The starting design was a 120-residue nanobody against a STAS/SEC14 domain-containing protein from Cyanophyceae, and it sat with CDR2 against a target helix and the neighbouring strand and loops. Every structure and outcome here comes from a computed prediction, and none from an experiment.

Target: MIRLLSMDANNVIGVLIKGNVNPKDFELVTNFIRGVEENYEFLRIYVEIEGIEGFSLETIIKEFEFTLSQFHRFEKEAIVIDTKLIESLENMKDLLVAGVKVKCFPFEDRCQARCWILS

Starting design: QWQLVESGGGLVQAGGSLRLSCTASGFTFSRYFMAWYRQTAGNEREWVAFILTNGLPAYAKSVKGRFTISRDNAKNTVYLQMNSLKPEDTAVYYCATDPDDGDDDDDDHWGQGTPVTVSS

Predicted complex (target, then binder):
């Protein structure tokens, strides 16, 4: 499941990824980015990844980051994920979009993530 | 238990305007983004517009500048103001929220649709 989240700045795109996803779920994200990208020189992304098994993480990150890579306008990305998956995510840094400042947060630090993505 | 009911569709001349409404019940409307989609016979539903809970809109390229999405959280209602209508805007229009809220395992959260016909 993919859902759009409201953020405290209009150039920040918020996304919740929860449980299983299919390729059509990523169309929601693509459509929204295309719908707003003309309004801003640079965009930022905030993503919460919830309720997934560690064996699914690489597939989800690969598809999400590939979706983002189709756009040239991202400058920062905050990824909020279960604490036990943070090390696994950091080992996938080759999948992250080049030229984007990426930081990972546990769910306990969600407020810090939201502040960081605004800074 | 989630319900979305569209209204305001009809027949209109090209260049005309319509305002669609979608009233929601069975969920906390203010916590969910709302969307409009449209579908012509034999085709998949096409995204038209999103509006986030904070009122930020996004539009498909084909409708940008002609359509305006808005929401009234006090009335649990999302609107689509359609101006400068063209024959290619002819479709059944659906409102939707979180089309893949899979934890409830229901069909996508869609209304029944409201038909719009734009005559040349």
């Amino acid at each position: 499941m993919i859902r759009l989240l409201s953020m405290d700045a209009n150039n920040v795109i918020g996304v919740l990824i929860k449980g299983n996803v299919n390729p059509k779920d990523f169309e929601l994200v693509t459509n929204f980015i295309r719908g707003v990208e003309e309004n801003y020189e640079f965009l930022r992304i905030y993503v919460e990844i919830e309720g997934i098994e560690g064996f699914s993480l690489e597939t989800i990150i690969k598809e999400f980051e590939f979706t983002l890579s189709q756009f040239h306008r991202f400058e920062k990305e905050a990824i909020v994920i279960d604490t036990k998956l943070i090390e696994s995510l950091e080992n996938m840094k080759d999948l992250l979009v080049a030229g984007v400042k990426v930081k990972c947060f546990p769910f306990e630090d969600r407020c810090q993530a939201r502040c960081w993505i605004l800074s | 238990q989630w319900q979305l009911v569209e209204s305001g569709g009809g027949l209109v001349q090209a260049g005309g305007s319509l305002r669609l409404s979608c009233t929601a019940s069975g969920f906390t409307f203010s916590r969910y983004f709302m969307a409009w989609y449209r579908q012509t016979a034999g085709n998949e539903r096409e995204w038209v517009a999103f509006i986030l809970t904070n009122g930020l809109p996004a539009y498909a390229k084909s409708v940008k500048g002609r359509f305006t999405i808005s929401r009234d959280n006090a009335k649990n209602t999302v609107y689509l103001q359609m101006n400068s209508l063209k024959p290619e805007d002819t479709a059944v229009y659906y409102c939707a929220t979180d089309p893949d809220d899979g934890d409830d395992d229901d069909d996508d959260h869609w209304g029944q649709g409201t038909p719009v016909t734009v005559s040349s």

Numbering is sequential along each chain, and residues are the binder's unless marked as the target's. F50, L52 and A58 gathered around target F32 on the helix, with W47 against target N31. Y32, F33 and D98 met target R3, while T53 and N54 hydrogen-bonded to target S6. L56 rested on target N10, and K64 formed a salt bridge with target E38.

Following N54S, the modelled complex was far less stable. In CDR2, N54 had lain against target S6 and made a backbone hydrogen bond to it. The variant could not be placed reliably, so it is only an inference that serine was too short for this loop.

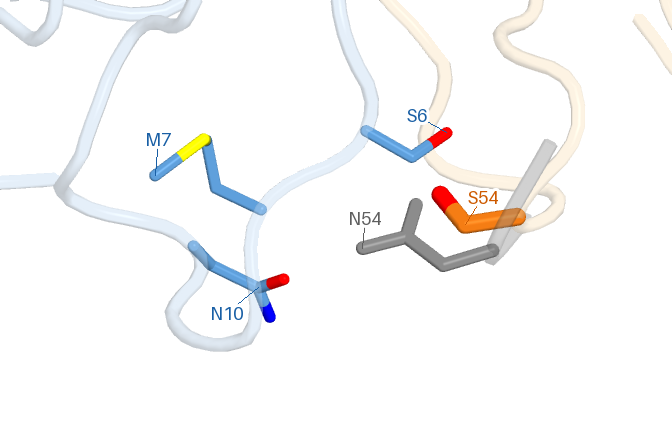
N54S beside target S6, M7 and N10, with the old side chain gray, the new one orange and target residues blue. Only one of the repeated predictions is pictured each time, with dashes for its possible hydrogen bonds; the description keeps to bonds found in a majority of the models.

Y32K, F50I and N54H together drew a prediction of worse binding. Y32 had touched target R3, F50 had covered target L28, N31 and F32, and N54 had met target S6. No dependable pose emerged. Lysine near arginine or the loss of an aromatic ring could each have hurt.

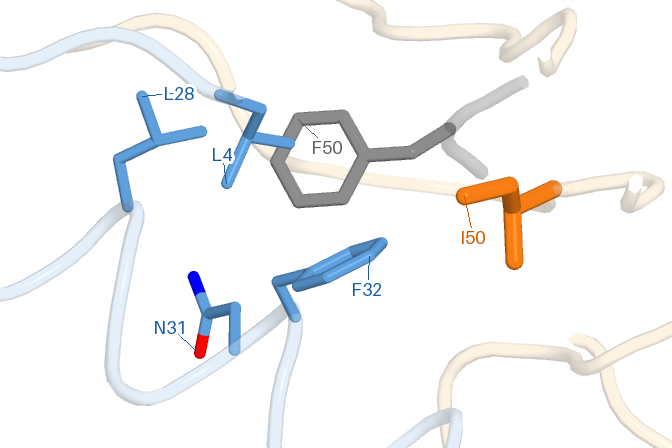
F50I with target L4, L28, N31 and F32.

With F33L and D98R applied, expected binding went down. F33 in CDR1 had spanned target R3, L4 and L28, and D98 in CDR3 had adjoined target R3. Less hydrophobic coverage and arginine repulsion were both plausible, though the new pose was uncertain.

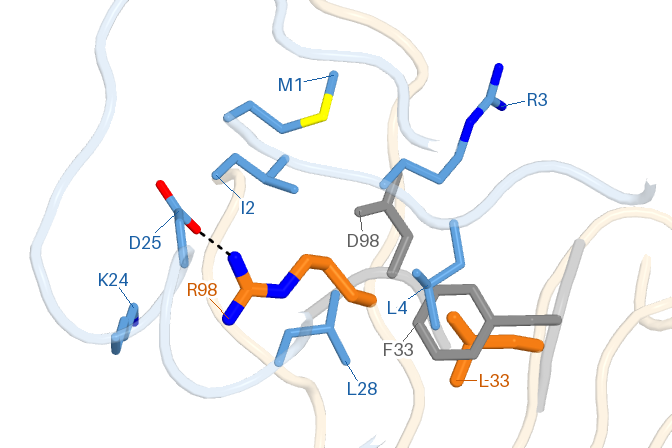
D98R and F33L with target residues including R3, L4, D25 and L28.

When Y59W was introduced, predicted binding weakened sharply. Y59 in CDR2 had only grazed target G35, and the variant had no trustworthy placement. So slight a contact did not explain the loss.

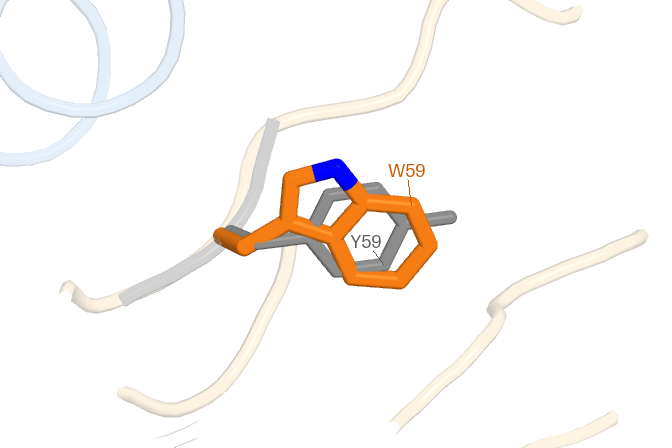
Y59W, with no target residue near enough to draw.

Following L56F, the computed complex was more stable. Leucine at this CDR2 position had rested on target N10; phenylalanine kept that contact and reached target F32 and V36. The larger ring probably covered more of the helix's hydrophobic face. K61 also gained a salt bridge with target E38. This design replaced the start as the parent sequence.

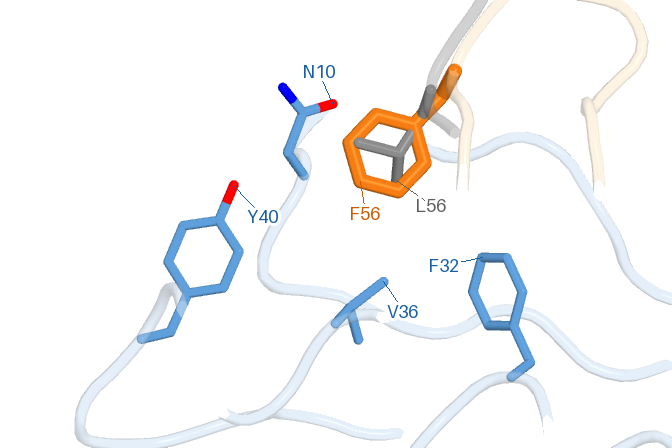
L56F with target N10, F32, V36 and Y40.

For A58V, the computed call was better. Alanine had touched target F32 and G35, and valine added target V36, although W47 lost contact with target G35. Glycine leaves room on a helix surface, which a small branched side chain may fill well. V58 was carried forward.

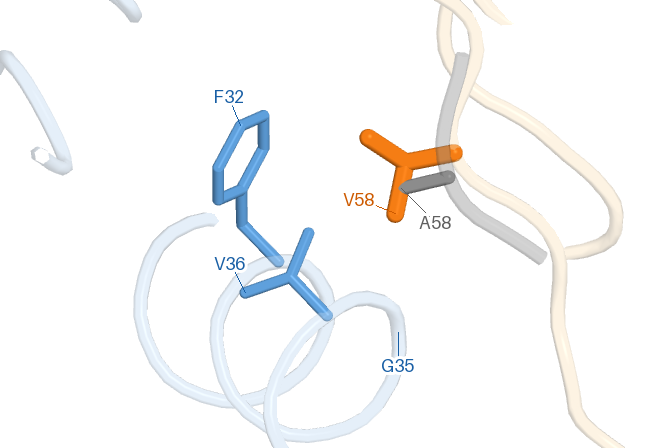
A58V with target F32, G35 and V36.

With Y32L and L52H applied, predicted binding stayed about flat. The binder took a different pose: position 32 left target R3 and merely brushed target S6, while position 52 exchanged target L4 and F32 for target N10. This more polar contact brought no evident advantage, and the parent sequence stood.

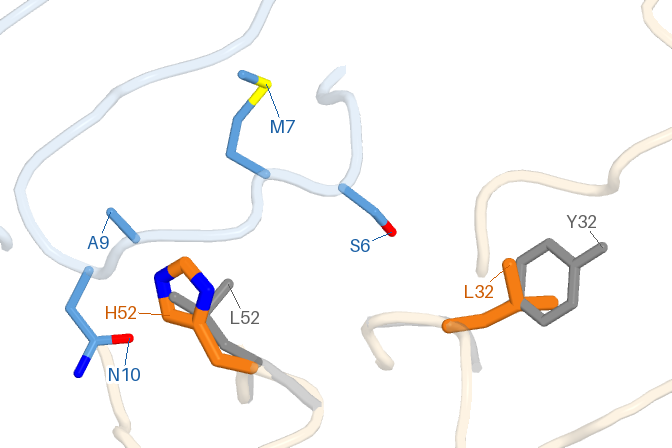
L52H and Y32L with target S6, M7, A9 and N10, the old binder laid onto the new pose.

Introducing P57T, D98H and D100E left expected binding about the same. Position 57 had no lasting contact either way. H98 lay on target L28, where aspartate had skimmed the target's first residues, and position 100 switched its salt bridge from target K18 to target R3. E44 came near the like-charged target E27, perhaps offsetting any gain. None was kept.

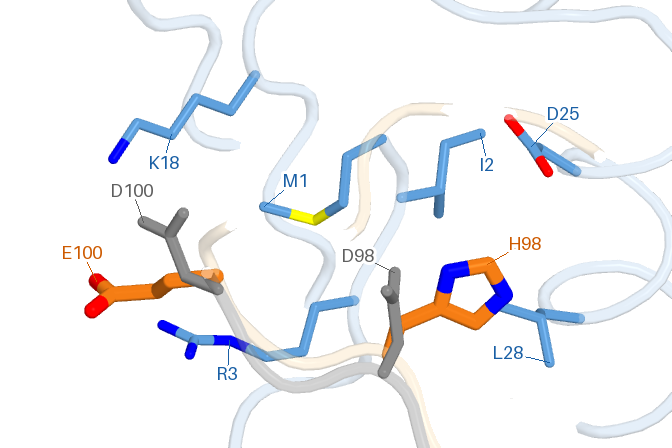
D98H and D100E with target residues including R3, K18 and L28.

Following F56T, the predicted complex was much less stable. The ring had bridged target N10, F32 and V36, and no reliable pose remained without it. Small, polar threonine presumably could not cover that patch, consistent with the earlier gain from leucine to phenylalanine.

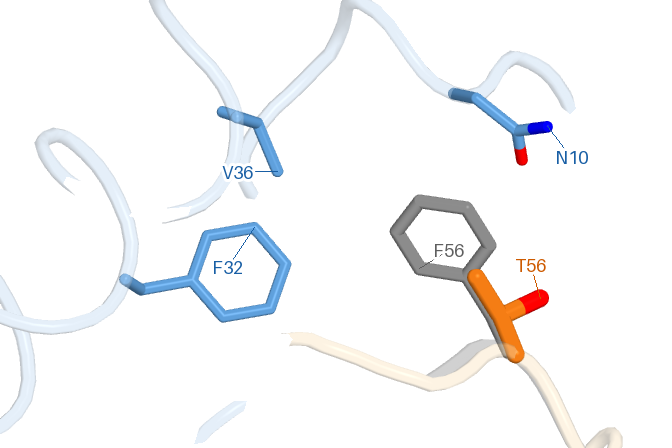
F56T with target N10, F32 and V36, the variant laid onto the earlier design's pose.

For F50E with D107W, the prediction was far worse. F50 had nestled among target L4, L28, N31 and F32, and D107 had paired with target K24. The variant's placement was unresolved. Burying a carboxylate in a largely hydrophobic site was a likely cost, but the salt bridge was removed too.

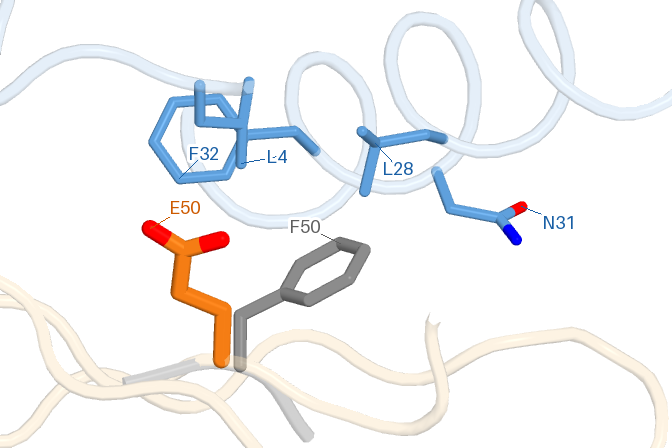
F50E with target L4, L28, N31 and F32.

With V58Y and D100N applied, modelled binding fell steeply. V58 had fitted against target F32, G35 and V36, and D100 had formed a salt bridge with target K18. Tyrosine may have been too bulky and asparagine lacked the charge, but no firm pose was available to inspect.

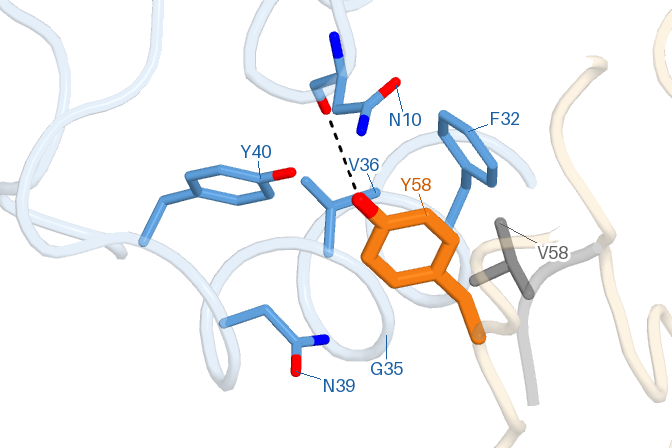
V58Y with target residues including F32, G35, V36 and N39.

When P57A was introduced, predicted binding improved. Neither residue touched the target consistently, so the contacts offered no explanation. Removing proline may have let the backbone between F56 and V58 settle more easily. A57 joined the parent sequence.

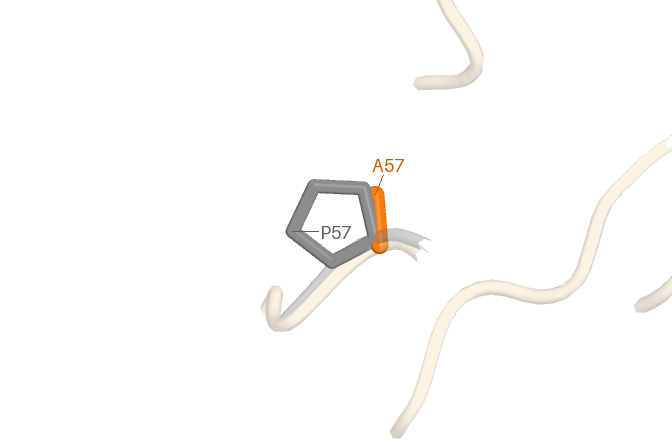
P57A, with no target residue near enough to draw.

Following M34A, D98F and D100Q, the modelled complex was more stable. The pose shifted, and position 98 moved from target M1 to target L28, a suitable hydrophobic partner for phenylalanine. Position 100 gave up target M1 and its salt bridge with target K18 to brush target L4, L5 and S6. Position 34 in CDR1 made no steady contact before or after.

Elsewhere, W47 regained target G35 and K64 bonded to the backbone of target E38, while Y32 and F33 left target R3 and F50 left target L4. All three substitutions were carried forward, their separate contributions unknown.

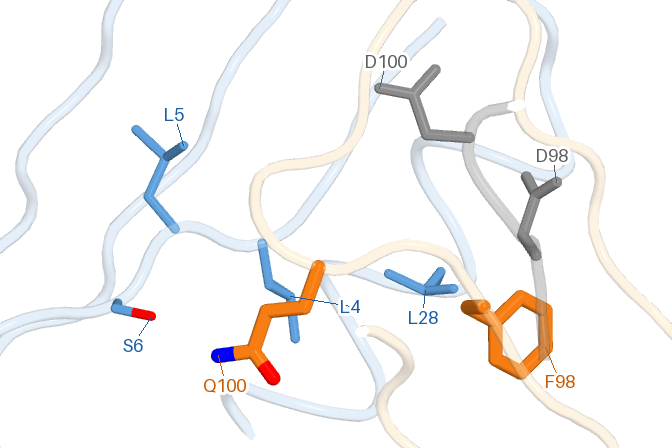
D100Q and D98F with target L4, L5, S6 and L28, the old binder laid onto the new pose.

For V58Q, Y59H and D104W, the computed call was far worse. V58 had sat on the helix, Y59 had grazed target G35, and D104 had paired with target K18. No convincing pose resulted. A polar amide at position 58 and the missing charge at 104 were both possible causes.

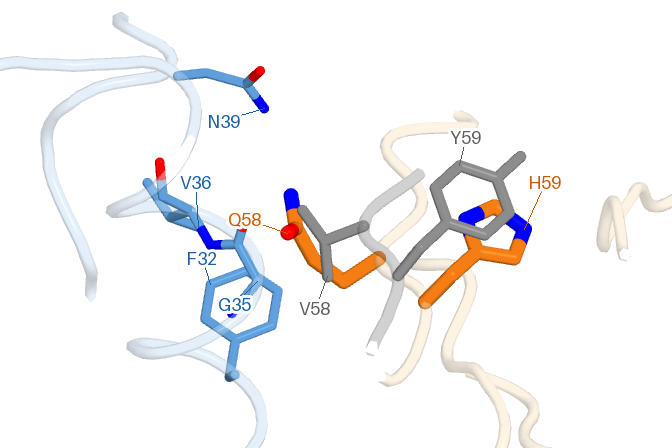
V58Q and Y59H with target F32, G35, V36 and N39.

With D101H applied, expected binding went down. D101 had tied CDR3 to the target through a backbone-to-backbone hydrogen bond with target L4, packing against target L5 and S6, and hydrogen bonds to the latter. Histidine held none of these, and K64 lost its packing and backbone bond with target E38. New contacts from F50, L52 and G102 apparently did not compensate.

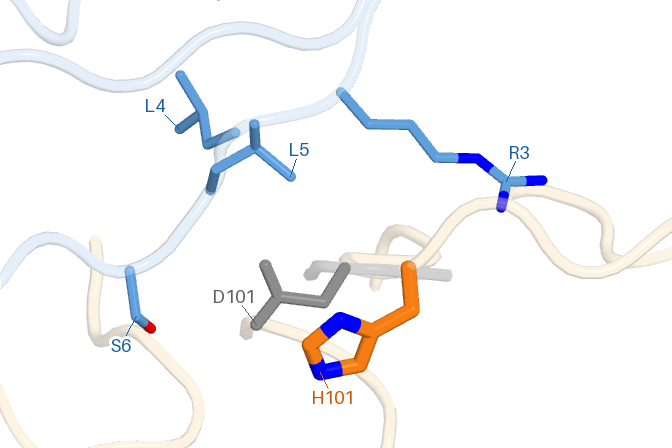
D101H with target R3, L4, L5 and S6.

When Q100N and G102S were introduced, predicted binding improved. Where glutamine had made only glancing contact, N100 lay against target S6 and bonded to it backbone to backbone. G102 had lacked a steady partner, whereas S102 touched target L16 and hydrogen-bonded to target E48 and R110. A hydroxyl can both donate and accept, which may suit that charged pair.

F33 exchanged target L28 for target L5 and S6, and F50 picked up target L28. W47 left target G35, and K64 lost its backbone bond to target E38. Both substitutions entered the parent sequence, neither having been tried alone.

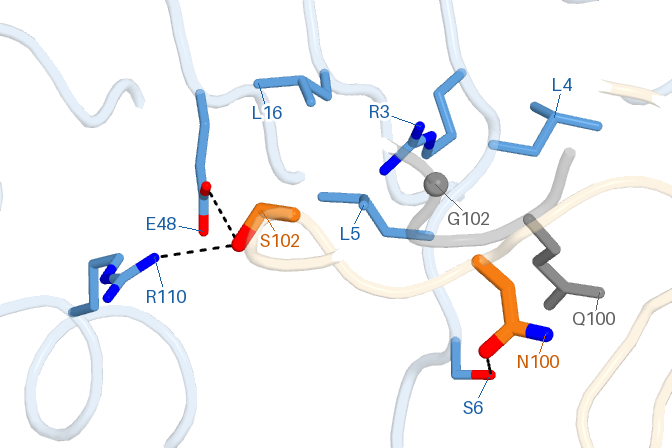
Q100N and G102S with target residues including S6, L16, E48 and R110.

Following V58A, N100D and S102P, the computed complex was far less stable. Alanine no longer reached target V36, undoing the earlier gain. D100 still bonded to target S6, but without the backbone pairing. P102 touched target R3 and L16 yet had no hydroxyl for target E48 and R110. N54 also lost a bond to target N10, and F56 slid from target N39 and Y40 to target V36. Any of these could have contributed.

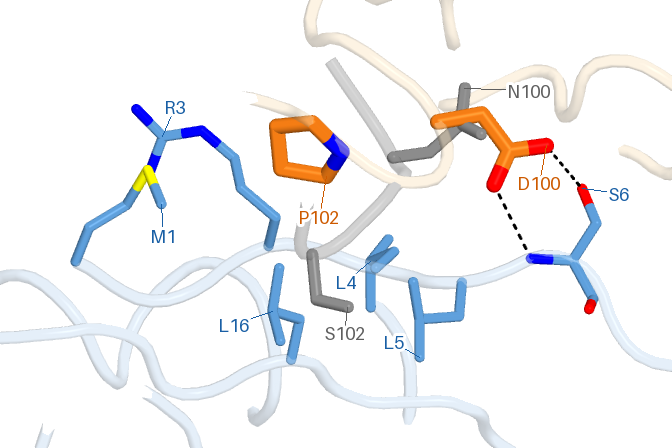
S102P and N100D with target residues including R3, S6 and L16, the old binder laid onto the new pose.

For L52E with D101N, the prediction was far worse. Both positions kept their contacts, 52 with target F32 and 101 with target R3, but a charge now lay against an aromatic ring. S102 lost its bonds to target E48 and R110, and D103 its salt bridge with target R110. These costs seemingly outweighed gains such as a salt bridge between D104 and target K18.

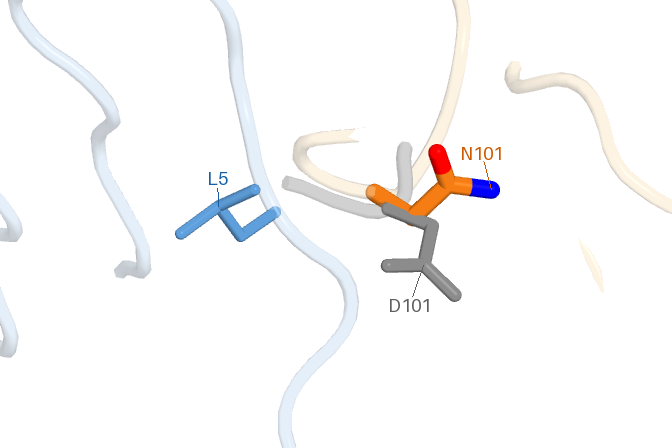
D101N with target L5.

With D104E applied, modelled binding went down. Aspartate had made a backbone hydrogen bond to target R3, which glutamate scarcely touched. D103 again lost target R110, although F98 gained target L28. Since the charge was unchanged, the extra length probably disturbed the fit of CDR3.

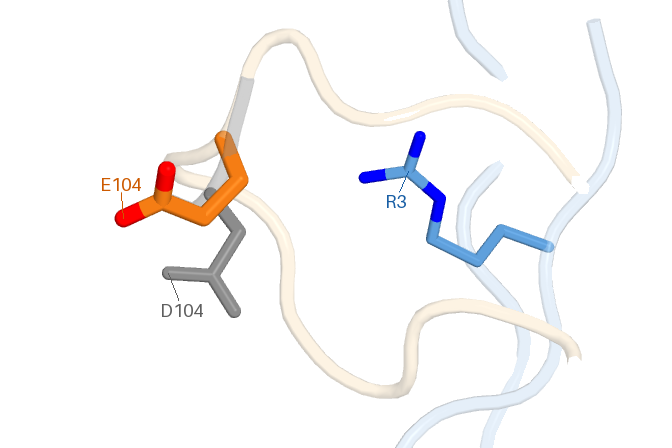
D104E with target R3.

The best design overall carried M34A, L56F, P57A, A58V, D98F, D100N and G102S relative to the start. It was predicted to bind far better, with a confidently modelled interface.

Final design: QWQLVESGGGLVQAGGSLRLSCTASGFTFSRYFAAWYRQTAGNEREWVAFILTNGFAVYAKSVKGRFTISRDNAKNTVYLQMNSLKPEDTAVYYCATFPNDSDDDDDDHWGQGTPVTVSS

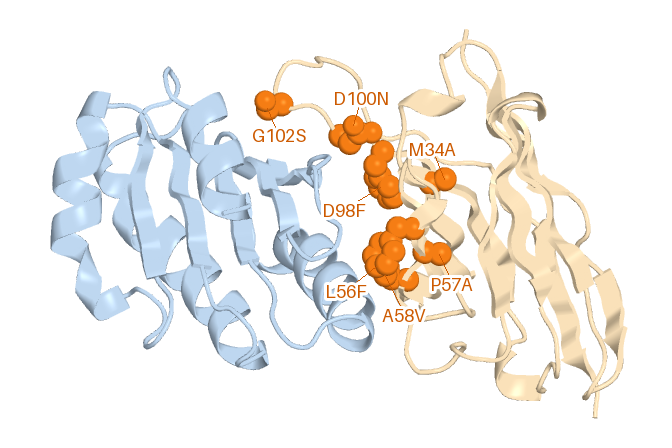
The whole final complex, with the target pale blue, the binder pale orange and side chains that differ from the start as orange spheres.

Against this target, the predictions favored a hydrophobic CDR2 over the helix around target F32: phenylalanine at 50 and 56, compact valine at 58, and alanine over proline at 57. Single substitutions supported 56, 57 and 58 most directly, and also argued for keeping N54 and Y59. Leucine served at 52, though histidine was tolerated in a different pose. Around this core, F33 covered target L4 to S6, while E44 and K64 paired with target K24 and E38.

In CDR3, the predictions favored short polar residues: N100 against target S6, D101 and D104 at target R3, S102 bonding to target E48 and R110, and D103 paired with target R110. They disfavored threonine at 56, histidine at 101 and glutamate at 104. On the less direct evidence of combined substitutions, they also argued against acids at 50 or 52, bulky or polar side chains at 58, and proline at 102.